Designing a minibinder for an Exiguobacterium DinB family protein

The starting design was a helical minibinder of 84 residues, modelled against a DinB family protein from Exiguobacterium sp. All structures and outcomes here are computed, so experiments might show different effects on binding.

Target sequence: MYRTKQDFITDWETSSRGTLDVLRPVTDEALGQAIVPGHNSLGWIGWHVTTALGYFTNLLGFRLSALKSLTQPNEAATIADQYERYAGEILRAAEQFTDDYLLEEVDVHGTMKPRGAVLRMMMDHQTHHRGQMTVLLRQAGLPVPGVMVPTKEQMTK

Starting binder: NKFLEQFSEKEQELAKKAVYNMIVYAFFFAGPGDENSETKKKLFLKALNYYKDKNPKVYEALKDLIENFDDVFELFDFFIDILD

In silico complex, binder last:
């Protein structure tokens, strides 16, 4: 869990940049790319990662700016732009965190958890889906960024 | 917002929290691209159950609101108006 704002801010800056690096190569034509027919597509996962930030921050007790549509955007750039906006809103909110705020417990569907643990859950959730997206980018023939480690392509240059 | 006029200021604040919670809950569990109105409405109602014992008046009003909309997109627009 995160016990200090600076530990969270440092991780969030790195991780949100990595997630944005995976979102930016997505094209409108590739939004429908899925591992097999009937499973979550690249566009679905990208938008889920973005809107899930609203779910986790609501558990923490603060709101992100409202979405204006119930539907997934049909433009890949819109998904990436919205993620960048939400990442920035979270970073700005994190500047006001205190150690006591992070230790304070919140209700996660009947289980009490420190806010610092919920922030870890948010971080882990996006890391999980970001990994799924790198596989789908490769299936679509799109550039795959080296997020946590260099790609095979980067290592053989 | 006329829906909110039936409530005290404290009840209006709770209703807005419940509406926001329903939206983010449904996006998270159904996914943002699910066009199935019944799936989203079921998730709205599931999220609303948290408030059943906390404030039955707000709970029943929101439950009736959700059940009286046929179109989830119109319901969503109404939710956004409540949050404004």
């Amino acid at each position: 869990m995160y016990r200090t704002k600076q530990d969270f801010i440092t991780d969030w800056e790195t991780s949100s940049r990595g997630t944005l690096d995976v979102l930016r190569p997505v094209t409108d034509e590739a939004l429908g790319q899925a591992i097999v027919p009937g499973h979550n597509s690249l566009g679905w996962i990208g938008w889920h990662v973005t809107t899930a930030l609203g779910y986790f921050t609501n558990l923490l007790g603060f709101r992100l700016s409202a979405l204006k549509s119930l539907t997934q955007p049909n433009e890949a750039a819109t998904i990436a732009d919205q993620y960048e906006r939400y990442a920035g809103e979270i970073l700005r909110a994190a500047e006001q965190f205190t150690d006591d705020y992070l230790l304070e417990e919140v209700d996660v569907h009947g289980t009490m958890k420190p806010r610092g643990a919920v922030l870890r859950m948010m971080m882990d959730h996006q890391t999980h889906h970001r990994g799924q997206m790198t596989v789908l980018l490769r299936q679509a023939g799109l550039p795959v960024p080296g997020v946590m480690v260099p790609t095979k392509e980067q290592m053989t240059k | 917002n006329k829906f909110l006029e039936q409530f005290s200021e404290k009840e209006q604040e709770l209703a807005k929290k419940a509406v926001y919670n329903m939206i983010v809950y449904a996006f998270f569990f159904a996914g943002p691209g699910d066009e199935n109105s019944e799936t989203k409405k079921k998730l709205f109602l599931k999220a609303l159950n948290y408030y059943k014992d906390k404030n039955p008046k707000v709970y029943e009003a929101l439950k009736d609101l959700i059940e009286n909309f046929d179109d989830v997109f119109e319901l969503f627009d109404f939710f956004i108006d409540i949050l404004d």

Binder helix 2 lay against the target's helices, with Val24 on Gly54, Tyr55 and Asn58, and Phe28 among His48, Ala52, Tyr55, Phe56 and His125. In the following loop, binder Pro32 met target Trp44, Trp47 and His48. Binder helices 3 and 5 gathered around Leu70 in a target loop. Each trial altered the parent, meaning the best design up to that point.

Trial 1. Phe27Leu changed a helix 2 residue that rested on target Thr51, Leu67 and Leu70. Predicted binding was stronger, and this became the parent. Leucine kept Thr51 and Leu70 but gave up Leu67, while binder Lys40 and Val72 lost touch with Leu70. Since contact decreased, the benefit may have come from an easier fit for the smaller, flexible side chain.

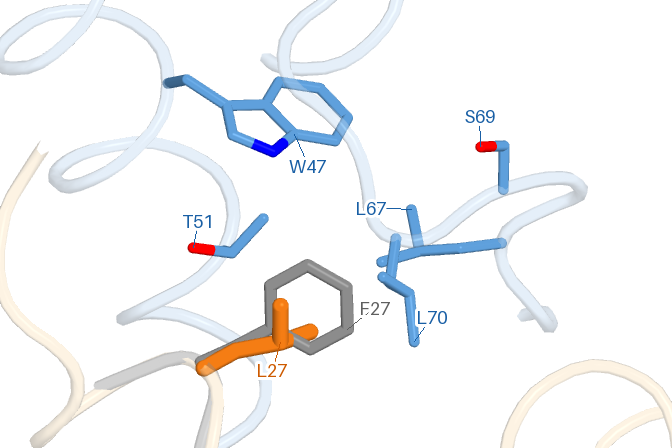
Phe27Leu near target Thr51, Leu67 and Leu70, with the old side chain gray, the new one orange and target residues blue. Here and below, any dashes link polar atoms that lie close in one sampled model; only those that persist from model to model count as bonds in the text.

Trial 2. Asn21His and Phe28Val in helix 2 came with Ile80Tyr in helix 5. Asn21 had hydrogen-bonded to target Asn58, Phe28 had filled the site around Tyr55, and Ile80 had grazed Leu67. The variant scored below the parent. His21 lost the hydrogen bond, and Val28 no longer reached target Phe56 or His125. Those losses probably outweighed Tyr80's new contacts with Ala66 and the Leu67 backbone.

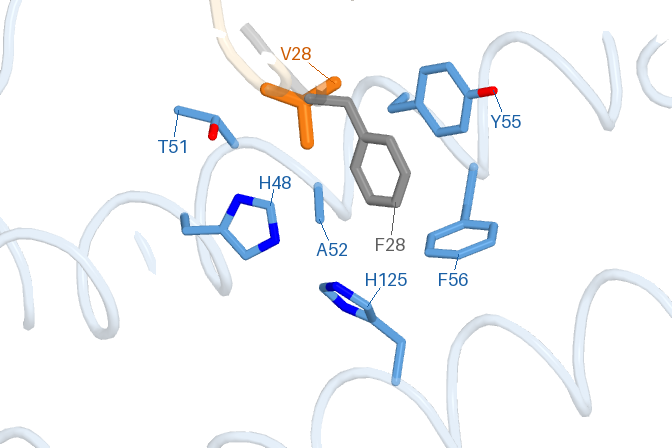
Phe28Val among target His48, Ala52, Tyr55, Phe56 and His125.

Trial 3. Phe28Gln and Phe29Ile replaced neighboring helix 2 rings that both touched target Tyr55, and Leu83Pro replaced a helix 5 residue that skimmed Arg63. Predicted binding was far weaker, and the model could not place the binder reliably. A polar glutamine may suit the aromatic site poorly, but losing the second ring or disturbing the helix with proline could also have contributed.

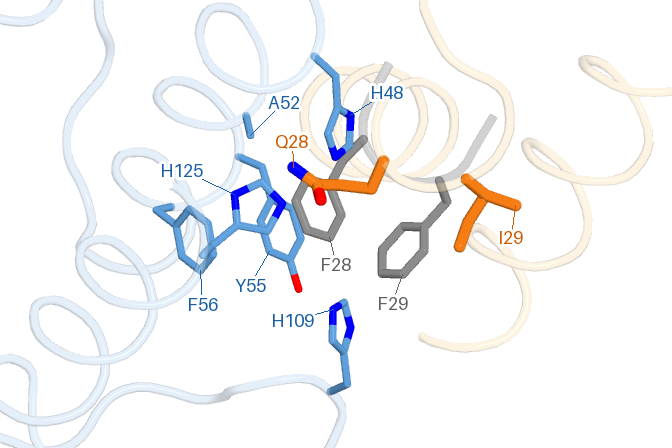
Phe28Gln and Phe29Ile near target Tyr55, Phe56, His109 and His125.

Trial 4. Tyr20Asn and Tyr25Leu in helix 2 were combined with Ala30Trp in the loop. Tyr20 had lain on target Asn58 and Arg63 and hydrogen-bonded to the Leu64 backbone, Tyr25 had met His109, and Ala30 had brushed Trp44. The set was computed to be highly unfavorable. No trustworthy binding arrangement emerged, so lost tyrosine contacts and crowding by tryptophan both remained possible causes.

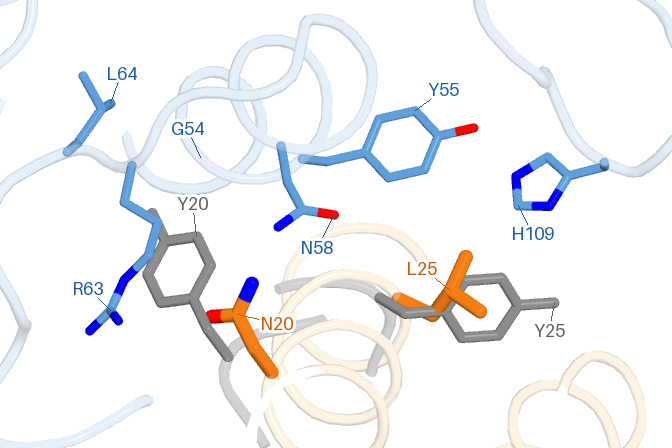
Tyr20Asn and Tyr25Leu near target Asn58, Arg63, Leu64 and His109.

Trial 5. Gly31Ala altered a loop residue at the fringe of target Trp44, and Phe73Ile removed a helix 5 ring from Leu70 and Thr71. The design scored level with the parent, which was kept. Ala31 remained peripheral and Ile73 made no lasting contact, suggesting that the ring at 73 contributed little.

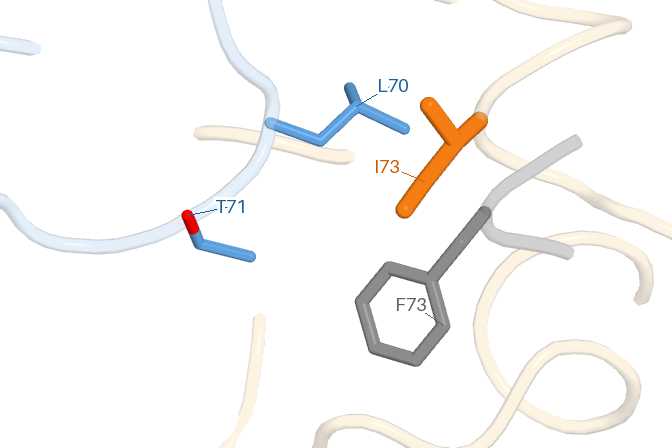
Phe73Ile beside target Leu70 and Thr71.

Trial 6. Leu27Ile reshaped the helix 2 side chain lying on target Thr51 and Leu70. This change was expected to reduce affinity. Isoleucine kept both contacts and added Leu67, and the binder touched the Leu70 loop more widely, though Phe28 slipped off target Phe56. The contacts gave no clear explanation, but branching next to the backbone may fit this helical position less well.

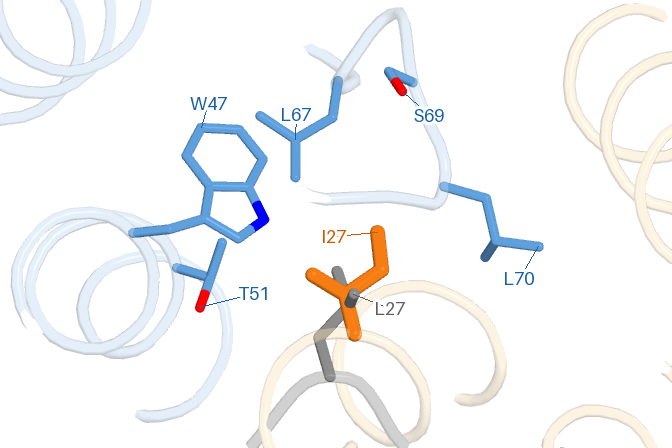
Leu27Ile near target Thr51, Leu67 and Leu70.

Trial 7. Lys17Leu and Phe29Met in helix 2 accompanied Phe73Ala in helix 5. Lys17 had just reached target Arg63, Phe29 had leaned on Tyr55, and Phe73 on Leu70 and Thr71. The result scored far below the parent. Leu17 stayed marginal, Met29 only grazed Tyr55 and His109, Ala73 lost contact, and binder Leu27 left Thr51. Since trial 5 had tolerated losing the ring at 73, Phe29 was a plausible, though unproven, source of the drop.

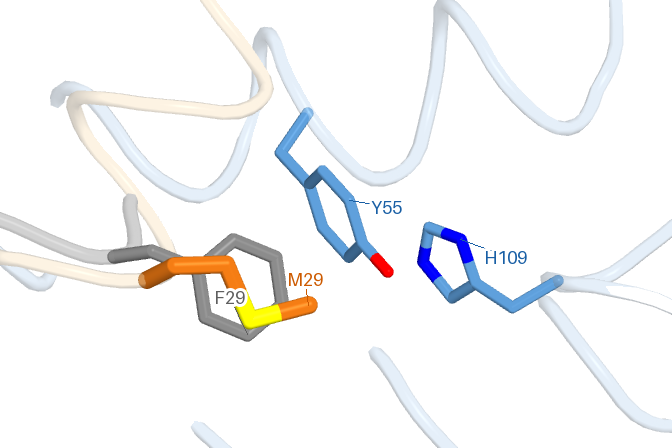
Phe29Met beside target Tyr55 and His109.

Trial 8. The changes were Tyr20Gln in helix 2, Ala30Val in the loop and Tyr50Asp in helix 3. Tyr20 had spanned target Asn58, Arg63 and Leu64, while Ala30 and Tyr50 had lightly touched Trp44 and Asp107, respectively. Predicted binding was weaker. Gln20 hydrogen-bonded to Arg63 and the Val30 backbone to Trp44, but the Asn58 and Leu64 contacts of position 20 disappeared. Glutamine probably could not replace the broad ring, and Asp50, now out of contact, may have been repelled by Asp107.

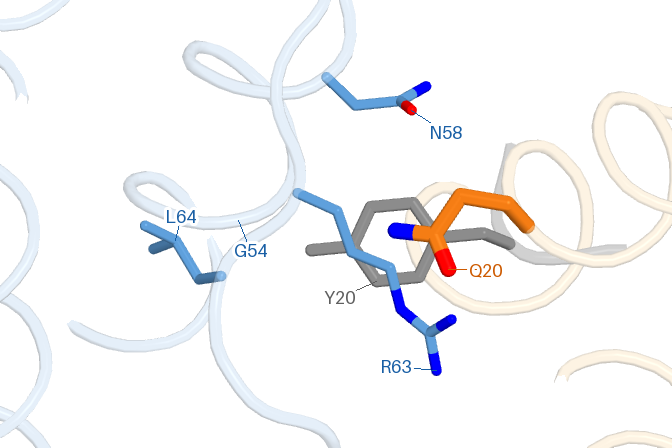
Tyr20Gln near target Asn58, Arg63 and Leu64.

Trial 9. Val24Leu enlarged the helix 2 residue on target Gly54, Tyr55 and Asn58, and Tyr50Arg changed the helix 3 residue bordering Asp107. The pair was computed to be unfavorable. Leu24 kept the same partners and Arg50 remained marginal, but binder Tyr20 lost its bond to Leu64 and binder Leu27 left Thr51. The longer leucine may have nudged the helix away from a close-fitting surface.

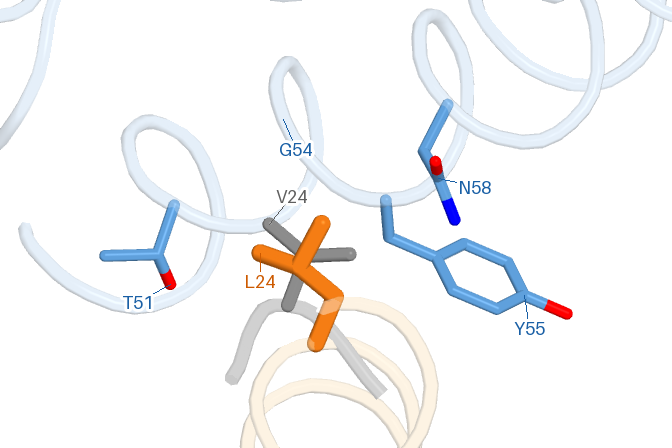
Val24Leu against target Gly54, Tyr55 and Asn58.

Trial 10. Asn21Ser shortened the helix 2 residue bonded to target Asn58, and Pro32Gln replaced a loop residue that, in this parent, rested only on Trp44. These changes were expected to enhance affinity, and both were carried forward. Ser21 preserved the hydrogen bond. Gln32 kept Trp44, lay against target Asn40 and Ser41, and hydrogen-bonded to Ser41 and the backbone of His39 and Ser41. Its amide, which can both donate and accept hydrogen bonds, likely suited this polar loop, although it was not tested alone.

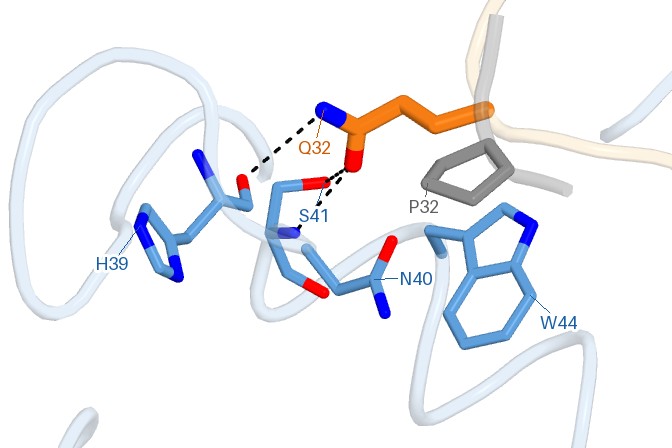
Pro32Gln beside target His39, Asn40, Ser41 and Trp44.

Trial 11. Lys40Tyr in helix 3 joined Val72Ala and Phe76Tyr in helix 5. All the old residues touched target Leu70, and Phe76 also met Lys68 and Ser69. The design scored above the parent and replaced it. Tyr40 lay on Leu70, Ala72 largely withdrew, and Tyr76 hydrogen-bonded to the Leu67 backbone. Binder Phe28 regained target Phe56, and binder Glu35 bonded to Trp44. Tyrosines may suit a loop offering both hydrophobic side chains and exposed backbone, but the credit belonged to the set.

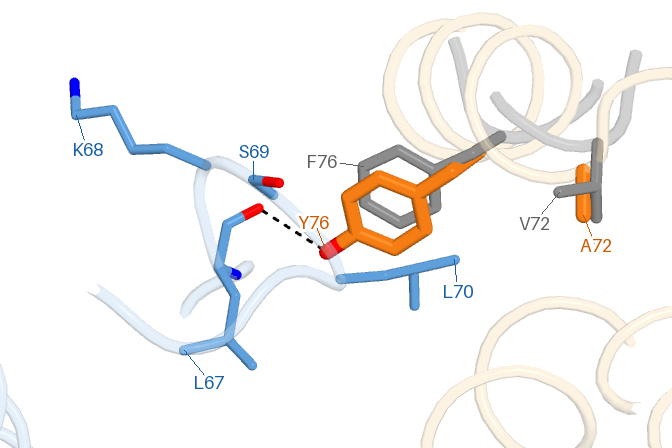
Phe76Tyr and Val72Ala along target Leu67, Lys68, Ser69 and Leu70.

Trial 12. Ile23Val trimmed a helix 2 residue that brushed target Leu70, and Gln32Phe replaced the loop residue bonded to His39 and Ser41. Predicted binding came out weaker. Val23 made no consistent contact, while Phe32 settled on Trp44 and His48 without any of glutamine's hydrogen bonds. Aromatic packing seemed a poor trade for those polar contacts.

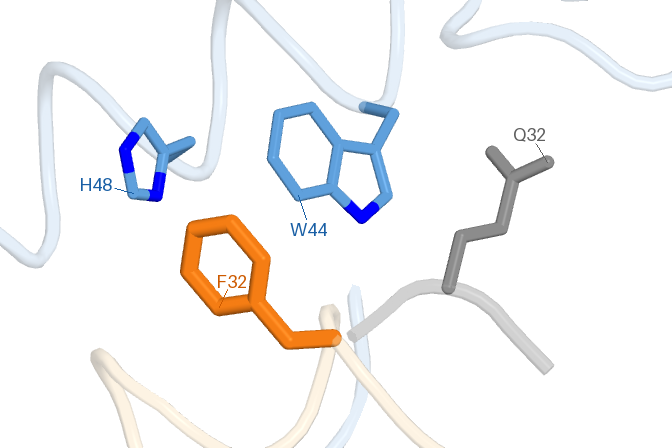
Gln32Phe near target Trp44 and His48, with the old binder overlaid on the new pose.

Trial 13. Ile23Leu and Leu27Val in helix 2 came with Ala72Gly in helix 5. Leu27 had sat on target Thr51 and Leu70, while the other two had only skimmed Leu70. The variant scored below the parent. Leu23 lost contact, Gly72 stayed peripheral, and Val27 added Leu67 as binder Phe28 left target Phe56. This echoed Ile27, again suggesting a cost to branching near the backbone, though glycine may also have loosened helix 5.

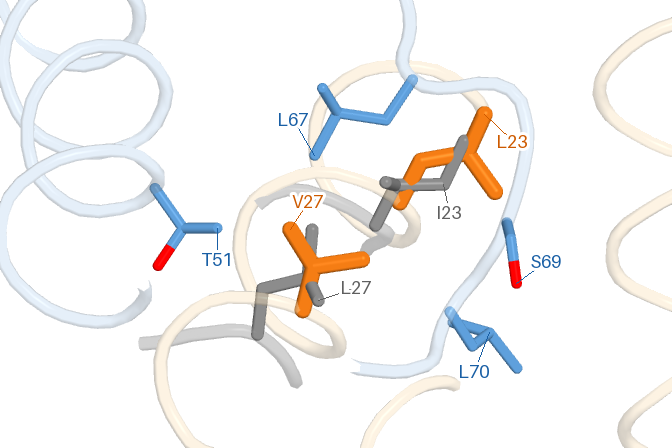
Leu27Val and Ile23Leu near target Thr51, Leu67 and Leu70.

Trial 14. Phe73Glu and Tyr76Phe both fell in helix 5. Phe73 had touched target Leu70, and Tyr76 had lain along Leu67, Ser69 and Leu70, bonded to the Leu67 backbone. Predicted binding was essentially unchanged, so the parent stayed. Glu73 hydrogen-bonded to Ser69, Thr71 and the backbone of Leu70 and Thr71, while Phe76 kept its packing without the Leu67 bond. The effects may have cancelled, or both may have been small.

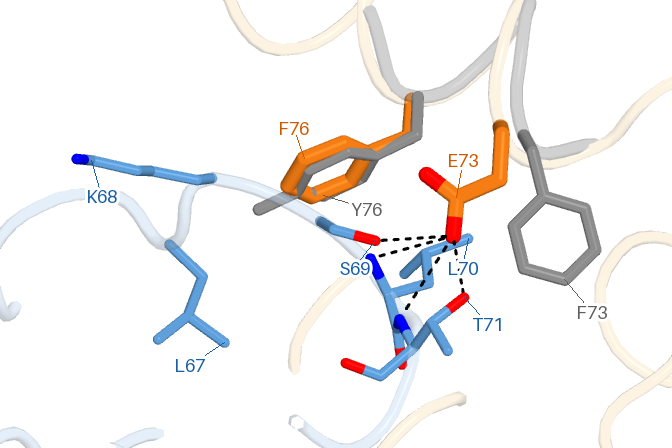
Tyr76Phe and Phe73Glu along the target loop from Leu67 to Thr71.

Trial 15. Val24Ile enlarged the helix 2 residue on target Gly54, Tyr55 and Asn58, and Leu83Ile altered the helix 5 residue near Arg63. The combination was expected to reduce affinity. Ile24 kept its partners, Ile83 grazed Ala66, and binder Phe28 lost target Phe56 amid small gains elsewhere. As with Leu24, extra bulk may have been unwelcome, though neither was tested alone.

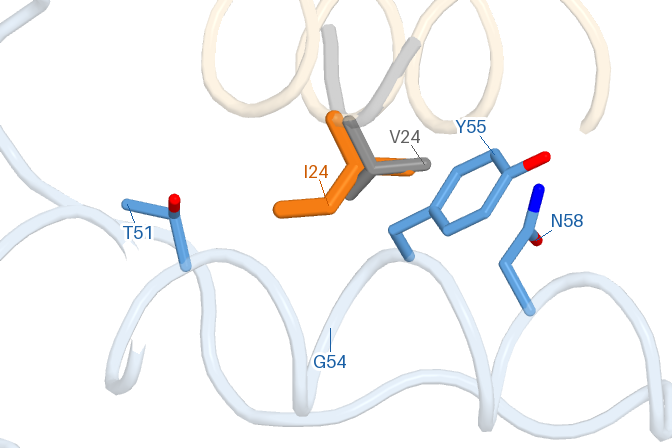
Val24Ile against target Gly54, Tyr55 and Asn58.

The best design overall came from trial 11 and carried Asn21Ser, Phe27Leu, Pro32Gln, Lys40Tyr, Val72Ala and Phe76Tyr. Its predicted binding was far stronger than the starting design's, with a confidently modelled interface.

Final binder: NKFLEQFSEKEQELAKKAVYSMIVYALFFAGQGDENSETYKKLFLKALNYYKDKNPKVYEALKDLIENFDDAFELYDFFIDILD

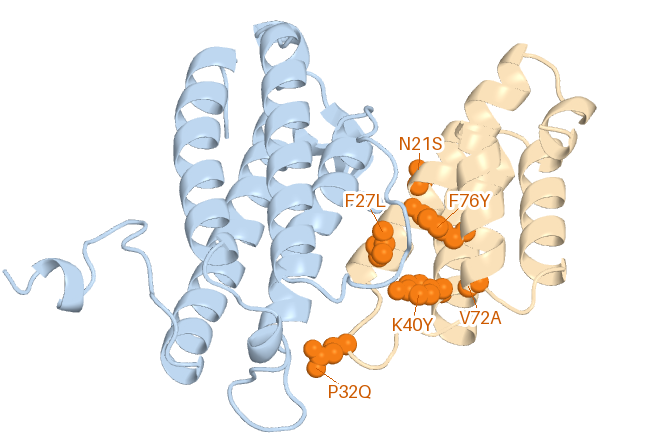
The final complex, with the target pale blue, the binder pale orange and side chains that differ from the start as orange spheres.

For this target, the predictions favor a binder helix with aromatic Phe28 and Phe29 around target Tyr55, compact Val24 over Gly54, and Tyr20 reaching Arg63 and the Leu64 backbone. Binder Tyr25 meets His109, and a small polar residue at 21 bonds to Asn58. Leucine at 27 has the clearest support, having scored above both phenylalanine and isoleucine in single changes.

At the edges, the predictions favor hydrogen-bonding Gln32 beside target His39 and Ser41, and binder Tyr40 and Tyr76, together with Ala72, around the Leu70 loop. Position 73 appears more tolerant. They disfavor isoleucine or valine at 27 and, on evidence from combined changes, extra bulk at 24, phenylalanine at 32, and removing the rings at 20, 28 or 29.